The surface this binder covers is made mostly of loops, with a few strand residues among them. It mixes tryptophan and proline rings with small polar side chains, and it belongs to a ricin B lectin domain-containing protein from Mycena.

The target sequence: MINLTAIAFAGTLFSITDFQGHVLDDTEAFATNLNPVVGNIKVIPANPDQQWSFLATITPNEFNIQHALTQKFLSYAGAPNGSTTWAQTVIDGTNPMAFNLALVSPSPETFNIVDAKTGLALTAWSAPVRTSITPVTYEPLQAGAAEQIWTLA

The starting design, a 63-residue minibinder with three helices: MLRKLTQEDAEKLFEEAIKEAEESGSEVDEEAVQKFMEEMEKWEVDDDEIEALVKILELMLKQ

Predicted structure:
């Protein structure tokens, strides 16, 4: 397991990139704490809507994932006490959630991003056409699924 | 309160999203939206999850 503590210590902002090159994005299109996080075409130069920090918790290899603009966190919409959800939307919300970064490949460095409590993995949906917006969900982890493989940059 | 998203719920979400897209003049990628709606039928949702789903559909339709 590669140690990601240096990411949190550097205060570095990351794009979180899926298999098709989309990045996690909260556009702040809605004035609520239930703003969905989606995959979107990466904006250059970097836009804070698409930048995230990994904040180490007290538990090794466990992070809160904080949005650069809102200072909110990747979380669940309507998250009951974590007992019932295996396929849900991803929001940028006030309640931080703990994620494990599970190494998939060291070169290029890629990860599954997994809810430490439920084991559900951050999952990107494919775009059958060149669409800019693609859903992102928490879904059961499936070994080798390209849709659950992420790059931090 | 968690419940399964019904076909009626999905159709309502789709109709609301299409109406928003047509009012804004956005192009609609019906294949992508239909695929998302088909997958959502497998989900257990509450009112907050439904609100988030509507917003995702709105974003998909505004591209």
């Amino acid at each position: 397991m590669i140690n990601l503590t240096a990411i949190a210590f550097a205060g570095t902002l990351f794009s979180i990139t899926d298999f098709q090159g989309h990045v996690l994005d909260d556009t702040e299109a809605f004035a609520t704490n239930l703003n969905p996080v989606v995959g979107n075409i990466k904006v250059i130069p970097a836009n804070p809507d698409q930048q995230w920090s990994f904040l180490a918790t007290i538990t090794p290899n466990e992070f809160n994932i904080q949005h650069a603009l809102t200072q909110k966190f990747l979380s669940y919409a309507g998250a009951p006490n974590g007992s019932t959800t295996w396929a849900q939307t991803v929001i940028d919300g006030t309640n931080p959630m703990a994620f494990n970064l599970a190494l998939v490949s060291p070169s290029p460095e890629t990860f599954n991003i997994v809810d430490a409590k439920t084991g559900l993995a951050l999952t990107a949906w494919s775009a059958p056409v060149r669409t800019s917006i693609t859903p992102v969900t928490y879904e059961p982890l499936q070994a080798g699924a390209a849709e659950q493989i992420w790059t931090l940059a | 309160m968690l419940r399964k998203l019904t076909q009626e719920d999905a159709e309502k979400l789709f109709e609301e999203a299409i109406k928003e897209a047509e009012e804004s003049g956005s192009e609609v990628d019906e294949e992508a939206v239909q695929k998302f709606m088909e997958e959502m039928e497998k989900w257990e949702v509450d009112d907050d999850e439904i609100e988030a789903l509507v917003k995702i559909l709105e974003l998909m339709l505004k591209q």

Every structure and outcome here comes from computation, with nothing measured at the bench. Each round makes a replacement in the baseline, the best binder so far, and is judged against it.

Round 1 is I56→N. In the binder's third helix, I56 rests against the target's P36, T89 and P135. Once asparagine is introduced, the predicted interaction weakens. No reliable bound pose emerges, perhaps because a polar amide is a poor match for two proline rings.

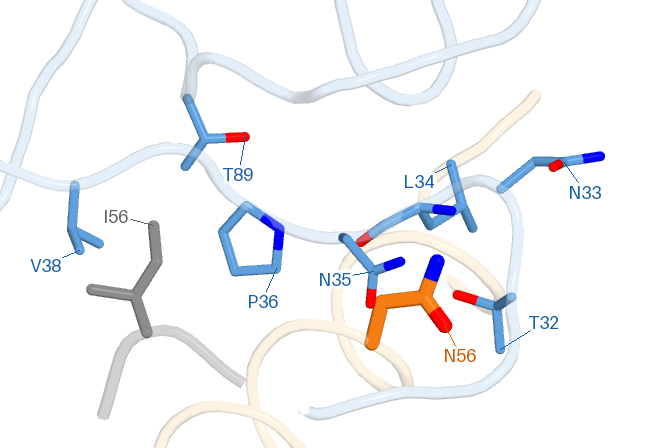
I56→N laid onto the earlier pose near the target's P36, V38 and T89, with the old side chain gray, the new one orange and target residues blue. These views use one predicted model apiece and draw its polar contacts as dashes; the text counts only contacts that most of the models share.

Round 2 tries E49→T. Also in the third helix, E49 lies against the target's Q88 and T89 and hydrogen bonds to both the backbone and side chain of T89. The replacement weakens predicted binding and leaves the pose uncertain. Threonine is probably too short to reproduce those bonds.

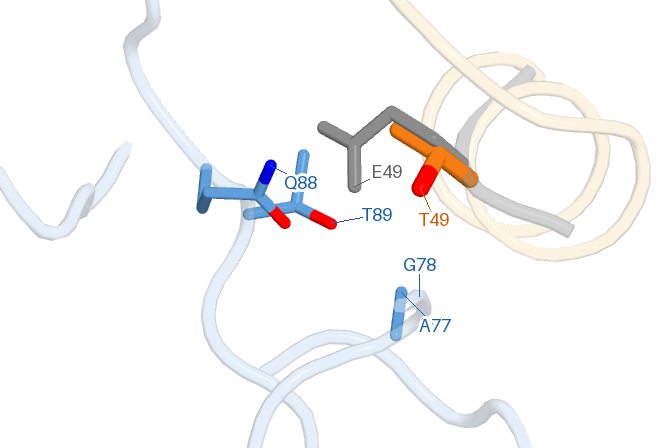
E49→T beside the target's Q88 and T89.

Round 3 takes D46→L, at a binder loop residue that only grazes the target's G78. Leucine makes for a worse binder in the model, with no dependable pose. So faint a contact doesn't explain this, though the aspartate may help shape the binder's own loop.

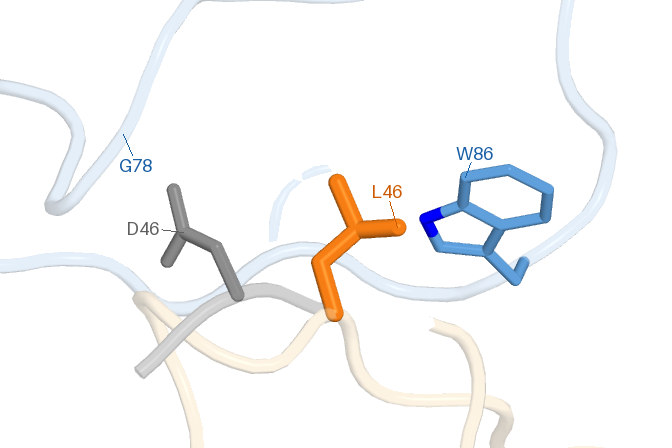
D46→L near the target's G78 and W86.

Round 4 is E31→D, in the second helix, where the glutamate has no lasting contact with the target. Predicted binding moves neither up nor down. The aspartate stays clear too, while the binder's L59 trades the target's F30 for E28. Shortening an acid outside the interface seems to matter little.

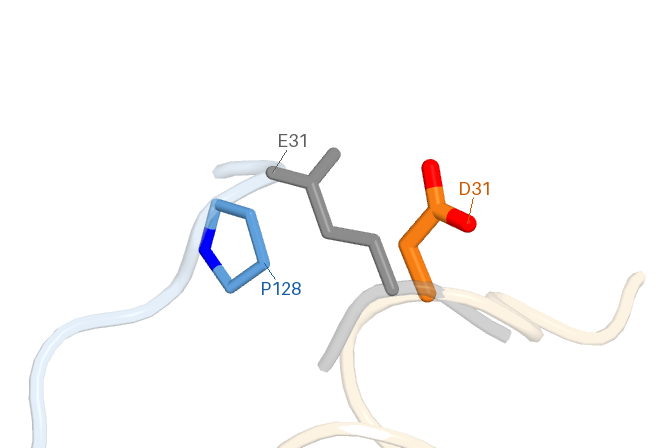
E31→D with the target's P128.

Round 5 brings W43→K. From a binder loop, W43 spreads across the target's A87, T89, W125 and T137. The variant's predicted grip is looser than before, and it finds no convincing pose. A slender, charged lysine presumably cannot cover the surface that the broad indole ring does.

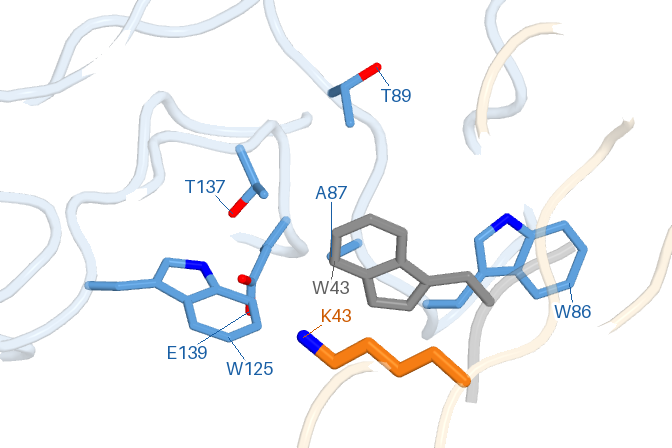
W43→K among the target's A87, T89, W125 and T137.

Round 6 is E58→F, at a third-helix position that just brushes the target's F30. In silico, this should leave affinity about where it was. The new ring makes no steady contact, although the binder's K55 gains a hydrogen bond to the backbone of the target's L34. Having an aromatic neighbor on the target is apparently not enough to make the rings pair.

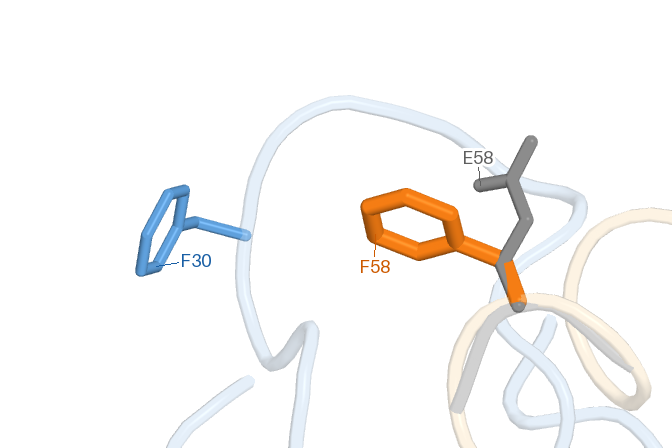
E58→F near the target's F30.

Round 7 tries I56→F, again replacing the isoleucine that meets the target's P36, T89 and P135. With phenylalanine in place, the modelled interaction weakens and no trustworthy pose remains. Being hydrophobic is evidently not sufficient here, and the ring may be too bulky.

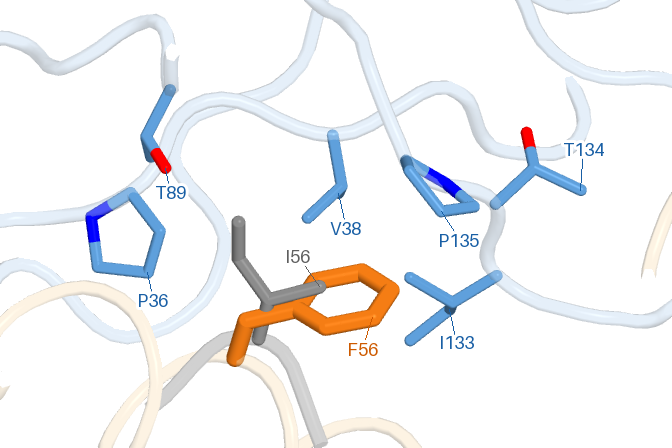
I56→F among the target's P36, V38, T89 and P135.

Round 8 is E58→N, another replacement for the glutamate at the edge of the target's F30. It has no appreciable effect on predicted binding. The asparagine holds no contact. Elsewhere, the binder's K55 and L59 leave F30, K55 bonds to the target's L34 backbone, and I56 reaches the target's V38. With acid, ring and amide faring alike, position 58 looks peripheral.

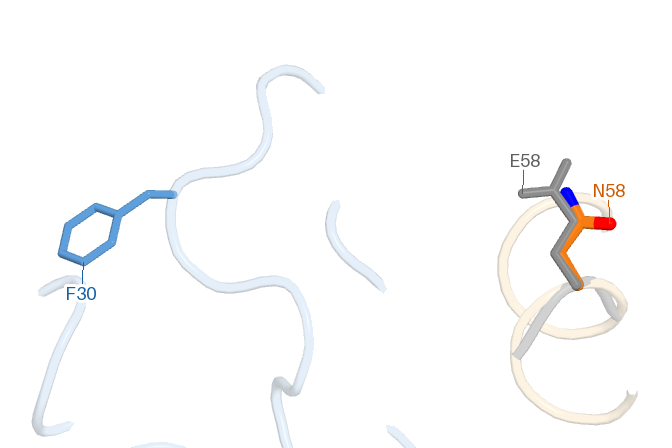
E58→N near the target's F30.

Round 9 puts I56→E into the site formed by the target's P36, T89 and P135. This makes for a worse predicted binder, without a settled pose. Burying a carboxylate against prolines would cost it its water and offer no countercharge.

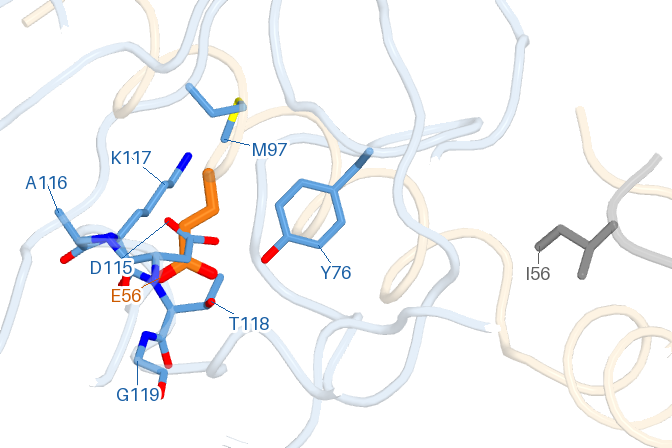
I56→E laid onto the earlier pose, with the target's Y76, M97 and D115 through G119.

Round 10 is Q7→R, in the first helix, where the glutamine has no regular contact with the target. Predicted binding moves sharply upward, and R7 joins the baseline.

The arginine itself barely reaches the target's W86, but the whole binder shifts. Its F14 and I18 now meet the target's P128, and its S26 meets V129. In exchange, the binder's A32, D48 and L53 give up the target's P128, L34 and T89, respectively. The gain plausibly comes from this new seating, which brings hydrophobic first-helix residues onto a target loop. The contacts don't show why arginine prompts the move.

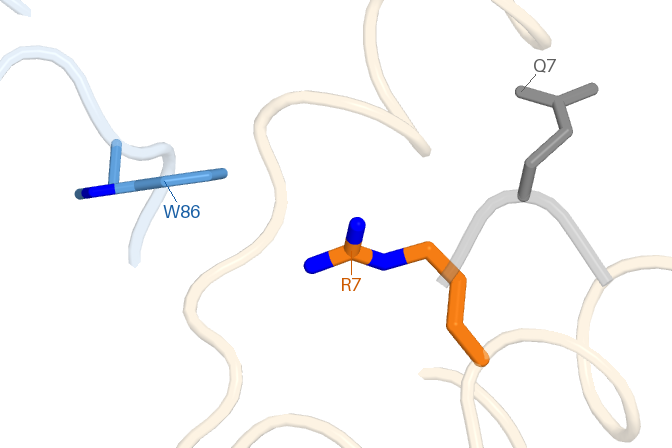
Q7→R near the target's W86, with the old binder laid onto the new pose.

Round 11 follows with R7→K, replacing the arginine that skims the target's W86. The variant's modelled grip is about as tight as before, so the baseline keeps R7. Lysine makes no steady contact, while the binder's K42 gains a salt bridge to the target's E139 and L59 picks up the target's T27. Since either basic residue serves, positive charge may matter more than touching W86.

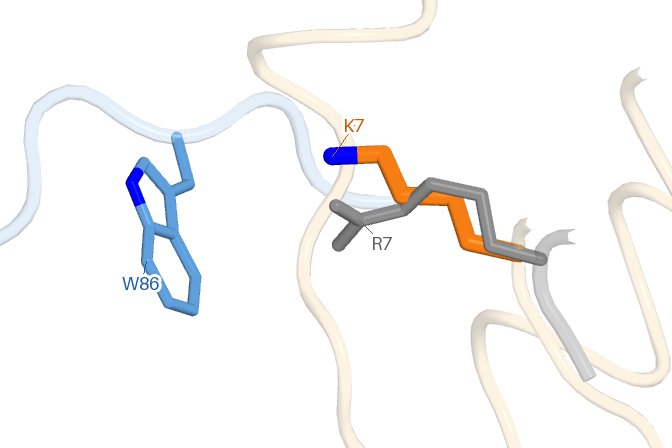
R7→K near the target's W86.

Round 12 is I56→T. In the shifted pose, the binder's I56 sits against the target's P36, V38 and P135. Threonine should raise affinity, according to the calculation, and it is carried forward alongside R7.

T56 keeps V38 and P135 but lets go of P36, and the binder's L59 gains the target's I133. Like isoleucine, threonine branches at its first side-chain carbon, which asparagine, phenylalanine and glutamate do not. That suggests a site that wants a compact, branched shape and can accept a hydroxyl. Those other replacements were tried before the pose shifted, however, so the comparison is imperfect.

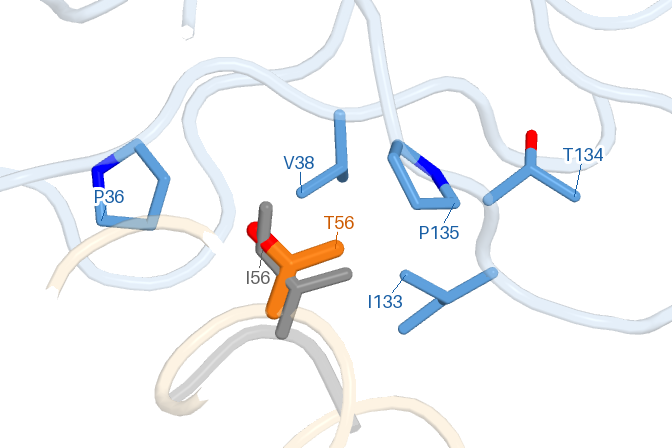
I56→T among the target's P36, V38, I133 and P135.

Round 13 tries E44→D, at a binder loop position in light contact with the target's T85 and W86. Once the acid is shortened, the predicted interaction weakens. D44 actually sits more firmly on W86, and the binder's F36 and E49 add packing against the target's P128 and T89. But the binder's L53 loses the target's W125, and L59 loses E28. Those losses may outweigh the gains, though the contacts alone don't settle it.

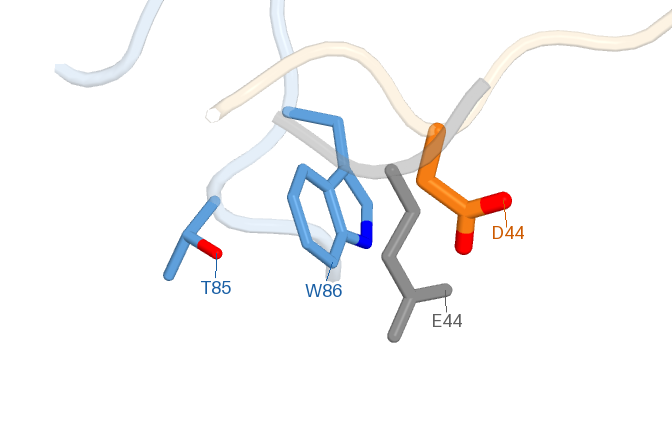
E44→D beside the target's T85 and W86.

Round 14 is E39→Y. In the second helix, E39 leans on the target's W125, close to the like charge of the target's E139. The replacement greatly weakens predicted binding. Tyrosine finds no stable contact, and the binder moves: its R7 now touches W125 and forms a salt bridge with E139, while its F14, I18 and S26 come off the target's P128 and V129. Removing a repulsion and adding a salt bridge apparently cannot make up for losing that loop.

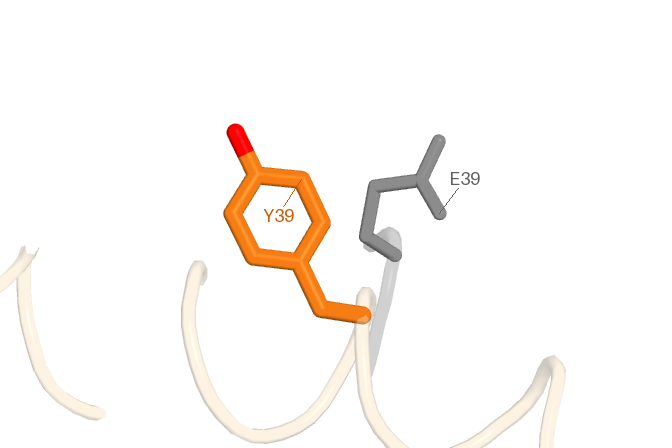
E39→Y, with the old binder laid onto the new pose and no target residue close enough to draw.

Round 15 takes F36→Y, where the second-helix phenylalanine presses on the target's W125 and P135. The model makes this a far worse binder. Y36 holds neither contact, the binder's M40 and L53 also lose W125, and A32 loses the target's S126. Only E49 gains, against the target's T89. The ring probably sits in a snug nonpolar space with no room or partner for a hydroxyl.

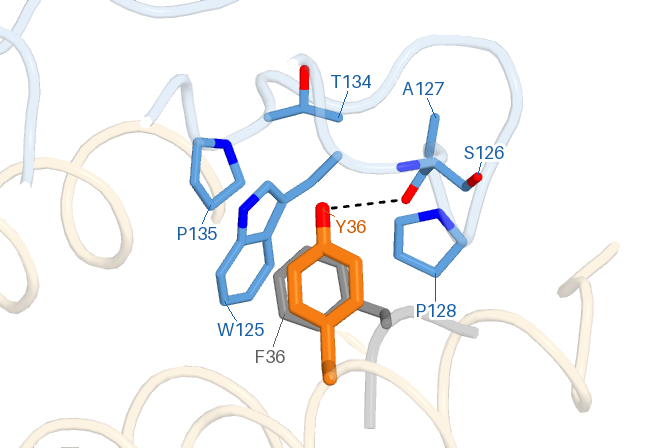
F36→Y among the target's W125, P128 and P135.

Round 16 is E11→Q, at a first-helix residue with no persistent target contact. Predicted binding stays about level, and the baseline is unchanged. The glutamine makes no contact either, so this charge seems dispensable.

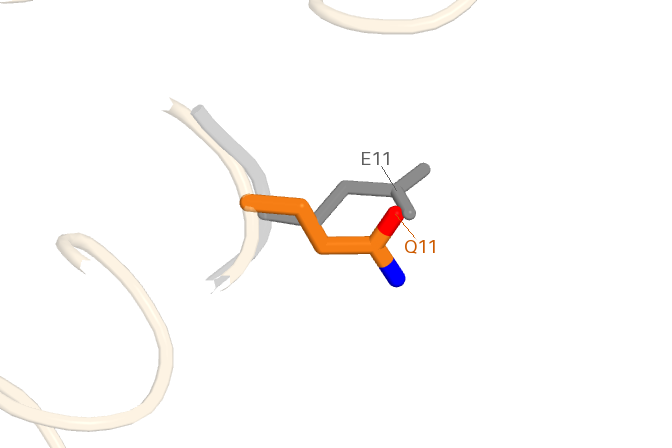
E11→Q, with no target residue close enough to draw.

The best design overall is Q7→R + I56→T, which has a confidently modelled interface and is predicted to bind far better than the start.

Its sequence: MLRKLTREDAEKLFEEAIKEAEESGSEVDEEAVQKFMEEMEKWEVDDDEIEALVKTLELMLKQ

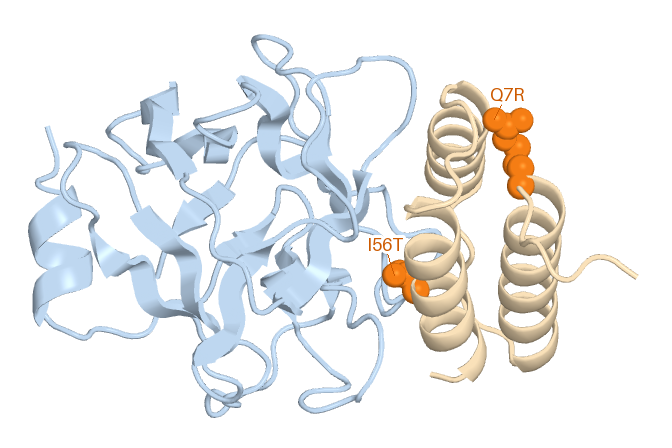
The final complex, with the target pale blue, the binder pale orange and the changed side chains, R7 and T56, as orange spheres.

For this target, the predictions favor close nonpolar packing on its W125, P135 and P128. The binder's F36, M40 and L53 gather around W125, with phenylalanine strongly preferred to tyrosine at 36. Its F14, I18, V33 and M60 cover P128, in a pose that appears once position 7 is basic. Position 56 does best with a small, branched threonine against the target's V38 and P135, and position 43 prefers its broad tryptophan to lysine.

Polar contacts complete the modelled interface. The binder's E49 appears to need its length to hydrogen bond with the target's T89. Its K42 pairs with the target's E139, while D29, K55 and Q63 bond to target backbone, though these were not tested by replacement.

The predictions argue against asparagine, glutamate or phenylalanine at binder position 56, and against tyrosine at 39, even though E39 sits near a like charge. They also favor keeping the binder's loop acids E44 and D46, whose light contacts understate their effect. Binder positions 11, 31 and 58 tolerate the replacements tried, with no predicted gain.